# An antibody interface with a Cro/CI family regulator

The target is a Cro/CI family transcriptional regulator from Enterobacterales, possibly a single domain of the full protein. The modelled site spans its N-terminal loop, a helical face, and a pair of strands joined by a turn. The binder is an antibody Fv.

Target sequence: MASMTLKEYVDKHGQVRTGVALGVTQIAISKALHSGRTIHISVDDNGTVSAYEIKQFPAKKNARNPCHV

Starting design: VH: EVQLVESGGGLVQPGGSLRLSCVASGLTVDDYAMSWVRQAPGKGLEWVSAIRAKTDKAYYSDSVKGRFTISRDSSMNTLYLQMDSLRVEDTAVYFCARLGFTVRKDDLLPIWYLEYWGQGTLVTVSS VL: QSVVTQPPSVSAAPGQKVTISCSGGSFDIGDFGVSWYQQLPGTAPKLLIYDNNKRASGIPDRFSGSKSGTSATLDITGLQTGDEADYYCGTALDPLGTVVFGGGTKLTVL

Predicted structure:
């Protein structure tokens, strides 16, 4: 099943049309573009445009610095 | 072979209600986006409504929004159009159609079209 | 304007070519695909062309579609008397499966 990044999709269609396809506002698209999240767009077997996020597993956030002394 | 057979048309007074049925064979109604399109006598085609495959998400033209409801019954393999608050301008032959689509690979855009059509049922709204 | 328009009628002799236009006025038509439908007298519409230029199954190649800017066209070559019908273009304004039709063009084969 073909997919592309949210940024690629917006570059081709604009934020407004992308919002319509996904059922969200233009503002939600703008926020998602600037979020640092890895979001992909696909079209399912029913013709519905949907989005999914790819997250690293396990998450690397909040690694603690060791204490020194 | 795909067949779509509409029924339920007839004569109704303004302000009345009517439910159209579209019985499908050769396809499962729940698996496809389905649509109603109407044609007033001597006039062109007007899209009325569509419903998505496998969900109840539905869309309506502005001319019928709030008055018409598209739905389906998977057990009866039937698409419905409930028409309330009917007006004289709703007089038309109503066609049931199955939507087809293809996806453009270079922009990942679904391209919709009305692939199979029924023969229509006439609704006349008159005093 | 935002209305999809077609000429109300066209005519040509058997064996000739006819071109039917479909215009979105000030917007680019066919961004979401133009489809063309034939309606023979007293019958339901039949899909001829989808996604601007792709022929539906069983449609002969003398029917062809194209799109340029704000306009799309259906060309019919080698006209036959059986081609006498109303022809409609359809297009979506969004990727959700809504469709807007042109007003239709009556083809007369003289």
């Amino acid at each position: 099943m073909a997919s592309m990044t949210l940024k690629e999709y917006v570059d081709k269609h604009g934020q407004v049309r992308t919002g319509v396809a996904l059922g969200v506002t233009q503002i939600a698209i703008s926020k998602a573009l600037h979020s640092g999240r890895t979001i992909h767009i696909s079209v399912d077997d029913n013709g519905t445009v949907s989005a999914y996020e790819i997250k690293q597993f396990p998450a690397k956030k909040n690694a603690r610095n060791p204490c020194h002394v | 072979e795909v067949q779509l057979v509409e029924s339920g048309g007839g004569l109704v007074q303004p302000g009345g209600s009517l439910r159209l049925s579209c019985v499908a064979s050769g396809l499962t109604v729940d698996d496809y986006a389905m649509s109603w399109v109407r044609q007033a006598p001597g006039k062109g085609l007007e899209w009325v409504s569509a419903i998505r495959a496998k969900t109840d998400k539905a869309y309506y033209s502005d001319s019928v929004k709030g008055r018409f409801t598209i739905s389906r019954d998977s057990s009866m393999n039937t698409l419905y159009l409930q028409m309330d608050s009917l007006r004289v301008e709703d007089t038309a032959v109503y066609f049931c159609a199955r939507l087809g689509f293809t996806v453009r690979k270079d922009d990942l855009l679904p391209i919709w079209y009305l692939e199979y059509w029924g023969q229509g049922t006439l609704v006349t709204v008159s005093s | 304007q935002s209305v999809v328009t077609q000429p109300p009628s066209v005519s040509a002799a058997p064996g000739q070519k006819v071109t039917i236009s479909c215009s979105g006025g000030s917007f680019d038509i066919g961004d979401f695909g133009v489809s063309w439908y034939q309606q023979l007298p007293g019958t339901a519409p039949k899909l001829l062309i989808y996604d601007n230029n792709k022929r539906a199954s069983g449609i002969p190649d003398r029917f062809s579609g194209s799109k340029s800017g704000t306009s799309a066209t259906l060309d019919i070559t080698g006209l036959q008397t059986g081609d006498e019908a109303d022809y409609y273009c359809g297009t979506a304004l969004d990727p959700l499966g809504t469709v807007v039709f042109g007003g239709g063009t009556k083809l007369t084969v003289l």

All structures and effects on binding are computed rather than measured. Numbering is sequential along each chain, and residues without a heavy-chain or light-chain label belong to the target. Each variant is made from, and compared with, the best design so far, called the template.

Initially, heavy-chain CDR-H3 reaches from the N-terminus across Y9, K12 and H13 to the strand residues V43, G47 and V49. CDR-H2 meets N46 and T48, while the light chain covers R17, V20 and A21.

## CDR-H3 and CDR-L3 across the helices and strands

The first variant, heavy-chain P to F at position 110, is strongly disfavored by the calculation. The proline rests against V43 and V49, whereas the phenylalanine variant cannot be placed reliably. Proline restricts its own backbone, so it may shape the loop as well as supply nonpolar contact.

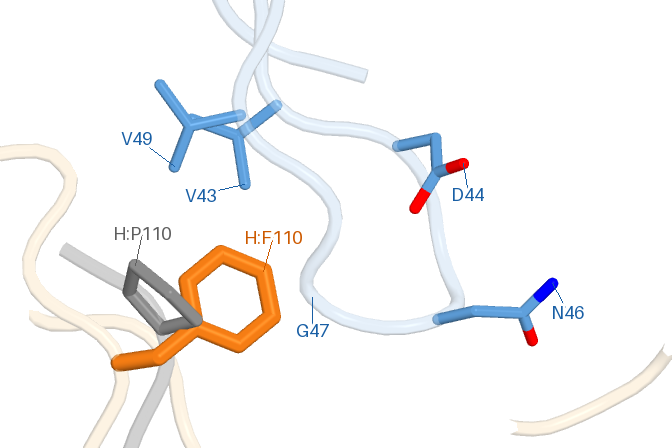
Heavy-chain P to F at position 110 near V43, G47 and V49, with the old side chain gray, the new one orange and target residues blue. Dashes in these pictures mark polar contacts in a single prediction; the text counts only contacts that most of the models share.

Combining heavy-chain D to Y at position 107 with W to Y at position 112 is also strongly disfavored. The first tyrosine keeps the contacts with K12 and H13, and the second adds a hydrogen bond to the G47 backbone. The contacts do not explain the result, although an acidic group beside K12 is gone.

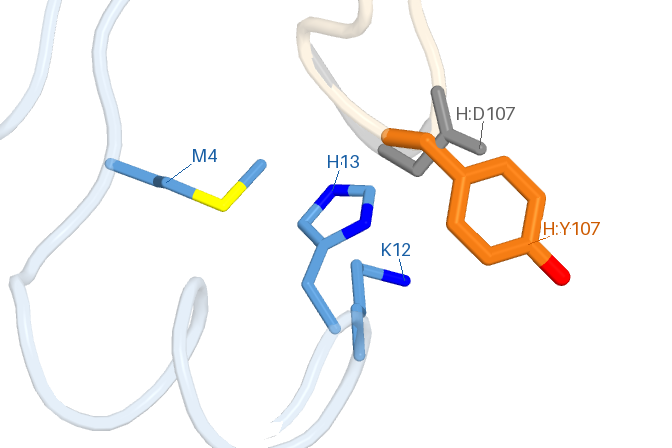
Heavy-chain D to Y at position 107, with M4, K12 and H13.

The calculation favors heavy-chain L to V at position 108 together with light-chain P to M at position 95. Valine retains leucine's contacts with A2, S3, M4 and Y9, including a backbone hydrogen bond to Y9, and adds S42. Where proline touched only A21, the long, flexible methionine also reaches Y9, H13, R17 and V49. Heavy-chain D107 gains a salt bridge with K12, while heavy-chain D106 loses its backbone bond there. Broader packing plausibly helps, but neither mutation can be credited alone. Both enter the template.

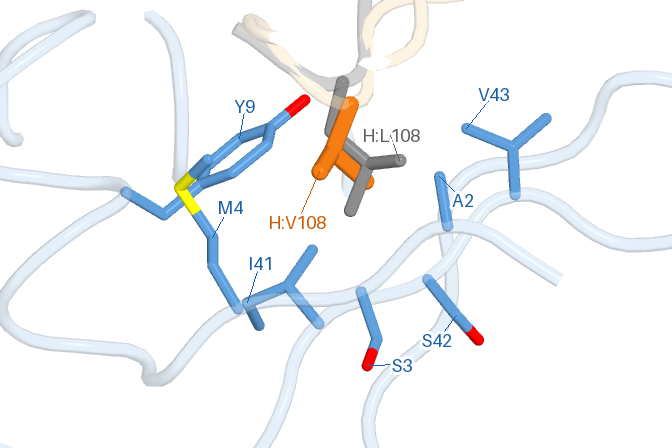
Heavy-chain L to V at position 108, with A2, S3, M4, Y9 and S42.

Heavy-chain V to A at position 103 with D to R at position 107 is heavily disfavored. Alanine gives up valine's contact with V43. Arginine keeps the backbone bond to H13 but forfeits the K12 salt bridge, putting like charges near each other. Either loss could matter.

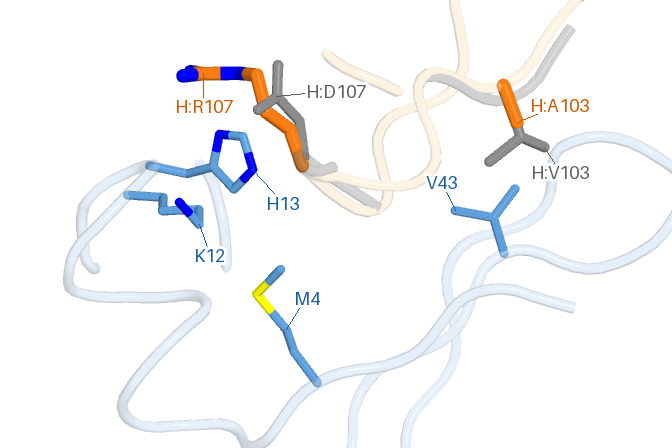
Heavy-chain D to R at position 107 and V to A at position 103, with K12, H13 and V43.

## The heavy-chain loops from the N-terminus to the turn

Heavy-chain R to F at position 52 and V to I at position 108 are together strongly disfavored. Arginine grazes G47 and T48 in this template, and phenylalanine grazes only T48. The larger isoleucine extends to I41 and V43 but loses the backbone bond to Y9, perhaps because it shifts the loop.

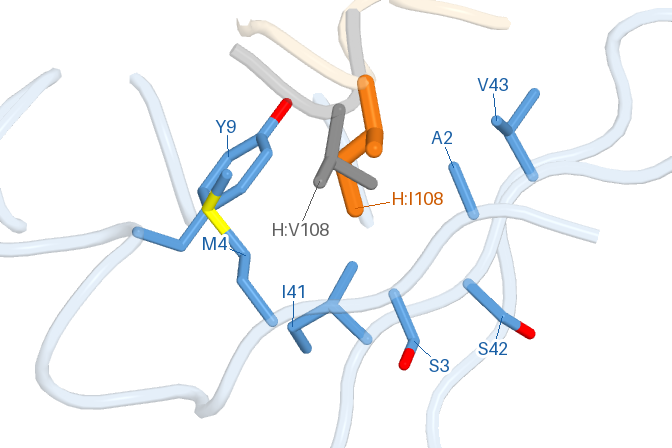
Heavy-chain V to I at position 108, with M4, Y9, I41 and V43.

The calculation disfavors heavy-chain D to N at position 107 paired with L to D at position 109. Asparagine hydrogen-bonds to K12, and the salt bridge passes to the new aspartate, which also bonds to Y9 and H13. However, the loop loses its backbone bonds to Y9 and H13, and heavy-chain P110 leaves V43. The new polar contacts apparently fail to compensate.

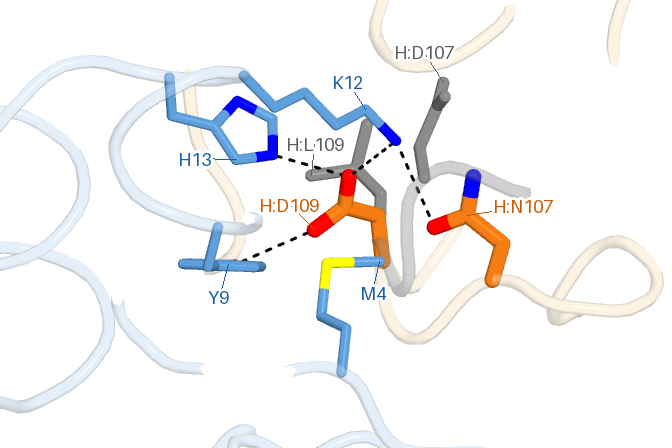
Heavy-chain L to D at position 109 and D to N at position 107, with Y9, K12 and H13.

Heavy-chain P to M at position 110 is strongly disfavored. No dependable pose emerges to replace proline's packing on V43 and V49, suggesting that nonpolar character alone is insufficient here.

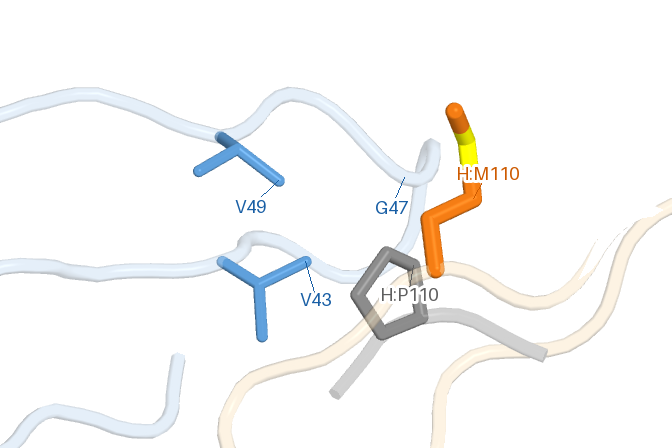
Heavy-chain P to M at position 110, with V43, G47 and V49.

Heavy-chain P to K at position 110, with light-chain F to L at position 27, is likewise disfavored by a wide margin. Lysine keeps V49 and bonds to the G47 backbone but abandons V43, and heavy-chain W112 loses G47. Leucine touches R17, where phenylalanine had no stable contact, and heavy-chain K105 gains a salt bridge with D45. These gains may not offset disturbed packing on the strands.

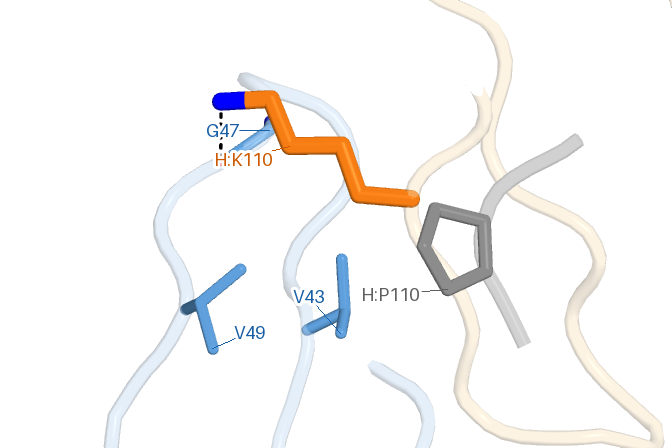
Heavy-chain P to K at position 110, with V43, G47 and V49.

## Around R17, K12 and N46

The calculation strongly disfavors heavy-chain V to L at position 103 with light-chain D to N at position 31. Leucine preserves the V43 contact. Neutral asparagine exchanges the R17 salt bridge for packing and a backbone hydrogen bond, while heavy-chain D107 loses its hold on K12 and H13. The disappearance of both ion pairs is a plausible cause.

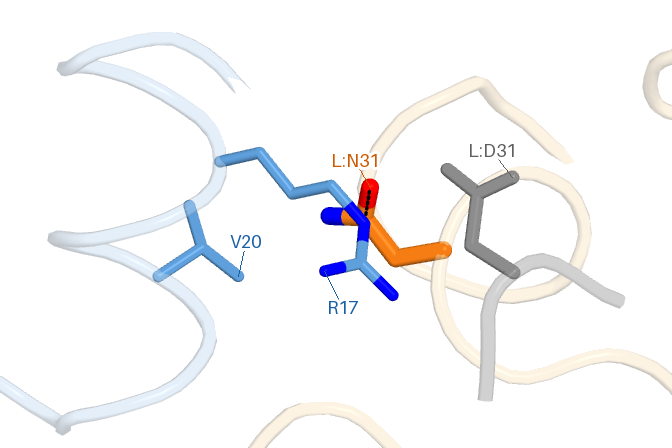
Light-chain D to N at position 31, with R17 and V20 and the old binder overlaid on the new pose.

On its own, heavy-chain D to N at position 106 is strongly disfavored. Aspartate only brushes M4 and K12, while asparagine makes a backbone bond to K12. Yet heavy-chain D107 loses its salt bridge, and the loop's backbone bonds to H13 and Y9 disappear. The charge may therefore help position its neighbors.

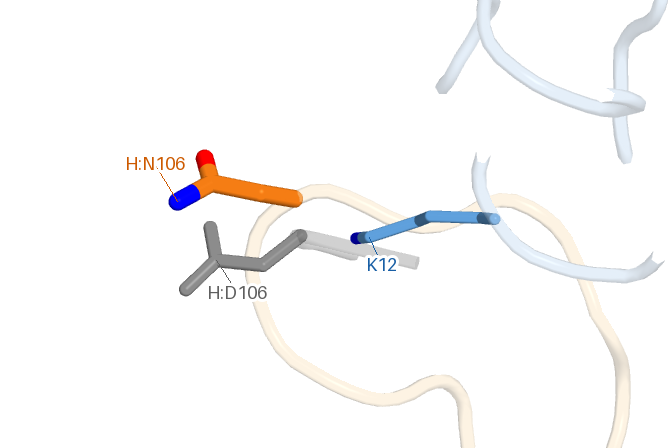
Heavy-chain D to N at position 106, with K12.

Heavy-chain K to M at position 54 with V to K at position 108 is heavily disfavored. The original lysine scarcely meets N46, whereas the valine is nestled among the N-terminal residues, Y9 and S42. A charge may suit that partly nonpolar patch poorly, but the variant's pose is too uncertain to tell.

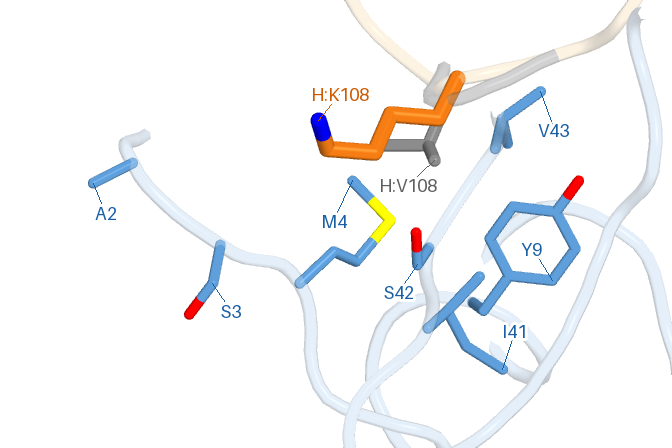
Heavy-chain V to K at position 108, with A2, S3, M4, Y9 and S42.

Heavy-chain R to A at position 52 is strongly disfavored by itself. Arginine's slight contact with G47 and T48 vanishes, as do the CDR-H3 backbone bonds to Y9 and H13. The arginine may help orient the Fv, which would also fit the phenylalanine variant.

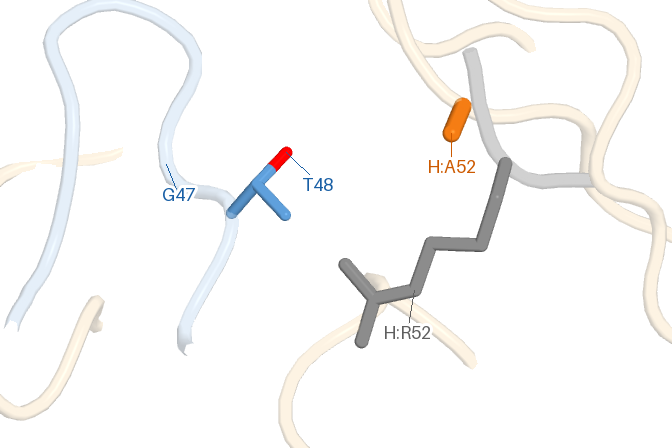
Heavy-chain R to A at position 52, with G47 and T48.

For heavy-chain D to H at position 31 with K to N at position 54, the calculation is again strongly unfavorable. Both original residues skim N46; histidine makes no lasting contact, while asparagine gains a hydrogen bond to it. Further away, the same two backbone bonds and the heavy-chain P110 contact with V43 are lost, possibly outweighing that gain.

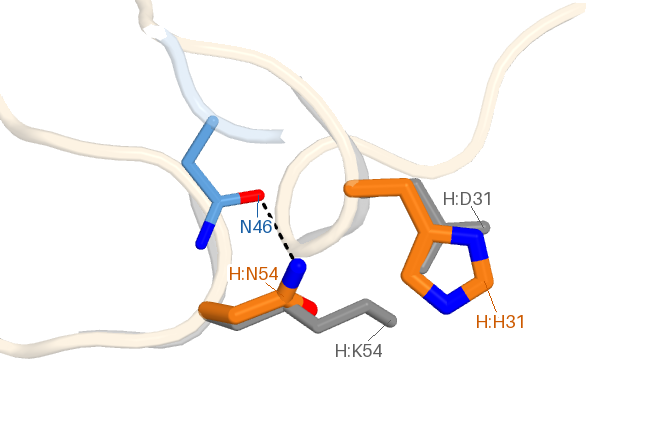
Heavy-chain K to N at position 54 and D to H at position 31, with N46 and the old binder overlaid on the new pose.

## CDR-L1 and the heavy-chain loops along the helical face and strands

Light-chain F to L at position 32 is favored by the calculation and joins the template. Both side chains lie against R17, so the contacts offer no explanation. The smaller leucine may simply fit the arginine's aliphatic stem more easily.

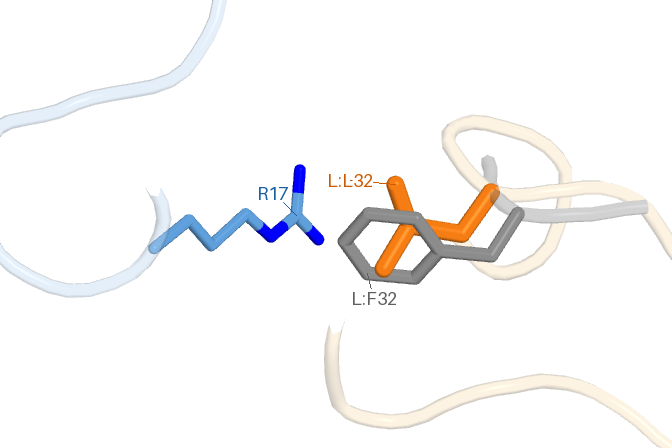
Light-chain F to L at position 32, with R17.

Heavy-chain K to M at position 105 with V to Q at position 108 is strongly disfavored. Methionine weakens lysine's contact with A2. Glutamine keeps most of valine's contacts and bonds to the V43 backbone, but loses S42. The cost of burying its amide is one possible explanation.

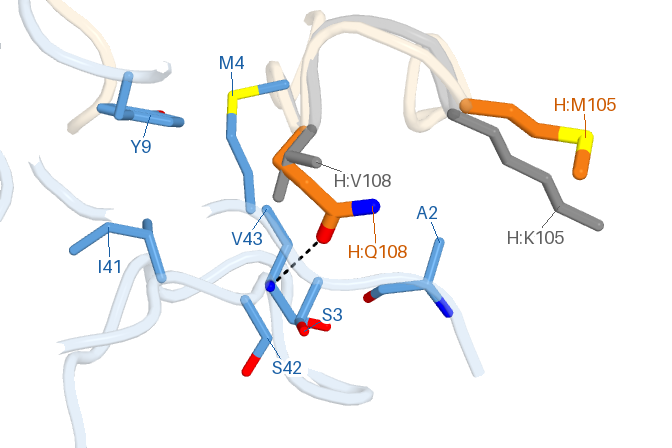
Heavy-chain V to Q at position 108 and K to M at position 105, with A2, Y9, S42 and V43.

The calculation disfavors heavy-chain D to L at position 107 with P to S at position 110. Leucine retains the backbone bond to H13 but cannot form the K12 salt bridge. Serine trades packing on V43 and V49 for contact and a hydrogen bond with G47, and light-chain M95 also loses V49. Lost charge pairing and reduced nonpolar coverage may both contribute.

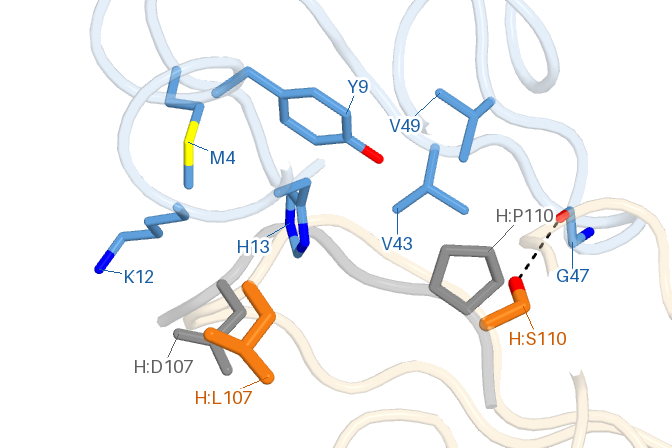
Heavy-chain D to L at position 107 and P to S at position 110, with K12, H13, V43, G47 and V49.

Heavy-chain D to E at position 106 with L to I at position 109 is favored, and both mutations are carried forward. Glutamate remains at the fringe of M4 and K12, and isoleucine packs against H13 as leucine did. Heavy-chain P110 gains G47, while light-chain L96 loses A21. These conservative mutations preserve charge and nonpolar character and may refine the loop's fit, though their contributions cannot be separated.

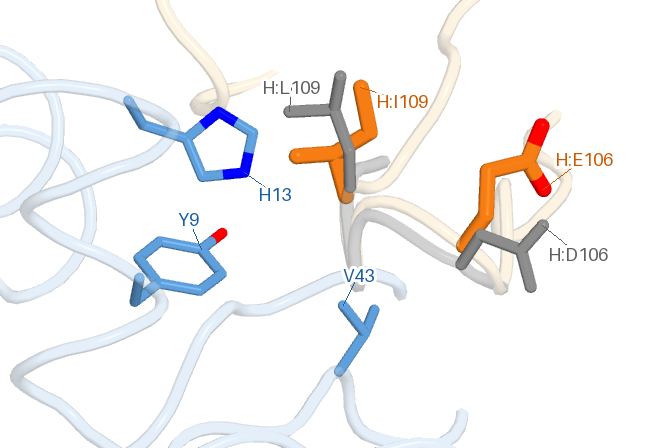
Heavy-chain L to I at position 109 and D to E at position 106, with Y9, H13 and V43.

Heavy-chain A to H at position 53 with P to F at position 110 is strongly disfavored. Histidine replaces alanine's packing on N46 with a bond to its backbone, and phenylalanine adds D44 and T48 to proline's contacts. Meanwhile, heavy-chain R52 loses a hydrogen bond to T48, heavy-chain F101 loses G47, and light-chain M95 loses H13. The added bulk seems to displace neighboring contacts.

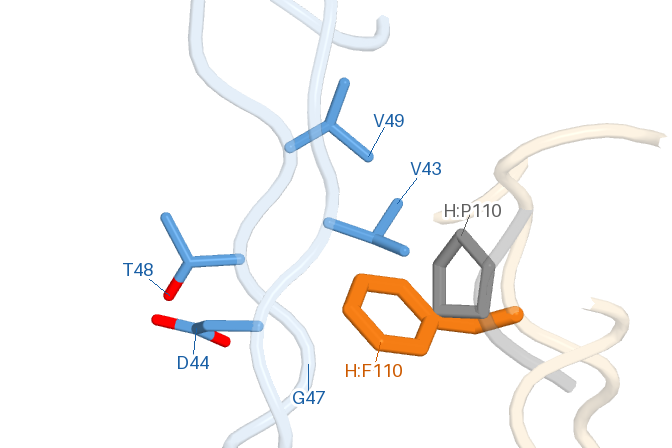
Heavy-chain P to F at position 110, with V43, D44, G47, T48 and V49.

## What the target asks of a binder

The best design carries heavy-chain E106, V108 and I109 and light-chain L32 and M95. The calculation strongly favors it over the start and models its interface with confidence.

Final design: VH: EVQLVESGGGLVQPGGSLRLSCVASGLTVDDYAMSWVRQAPGKGLEWVSAIRAKTDKAYYSDSVKGRFTISRDSSMNTLYLQMDSLRVEDTAVYFCARLGFTVRKEDVIPIWYLEYWGQGTLVTVSS VL: QSVVTQPPSVSAAPGQKVTISCSGGSFDIGDLGVSWYQQLPGTAPKLLIYDNNKRASGIPDRFSGSKSGTSATLDITGLQTGDEADYYCGTALDMLGTVVFGGGTKLTVL

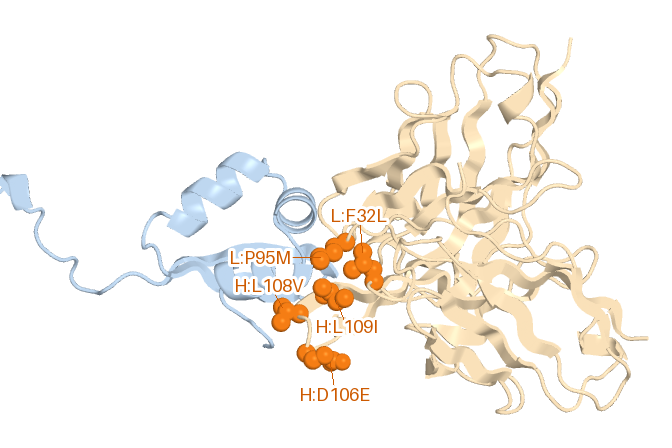
The final complex, with the target pale blue, the binder pale orange and side chains that differ from the start as orange spheres.

On the helical face, the predictions favor acidic partners for K12 and R17, at heavy-chain 107 and light-chain 31, with another acid at heavy-chain 106 despite its marginal contact. Aliphatic side chains complete this face: isoleucine at heavy-chain 109 against H13, leucine at light-chain 32 against R17, and methionine at light-chain 95 reaching across to V49. A compact valine at heavy-chain 108 suits the patch between the N-terminus and Y9.

On the strands and turn, they favor keeping heavy-chain P110 over V43 and V49, heavy-chain V103 against V43, and heavy-chain R52 beside T48. Heavy-chain F101 and W112 provide aromatic cover around G47. Several of these preferences rest on paired mutations and remain tentative.

The predictions argue against replacing the heavy-chain proline at position 110, neutralizing the acids near K12 and R17, or putting larger or polar side chains at heavy-chain 108. An added hydrogen bond or wider contact is seldom favored when it comes at the expense of the salt bridges, the strand packing, or the backbone bonds to Y9 and H13.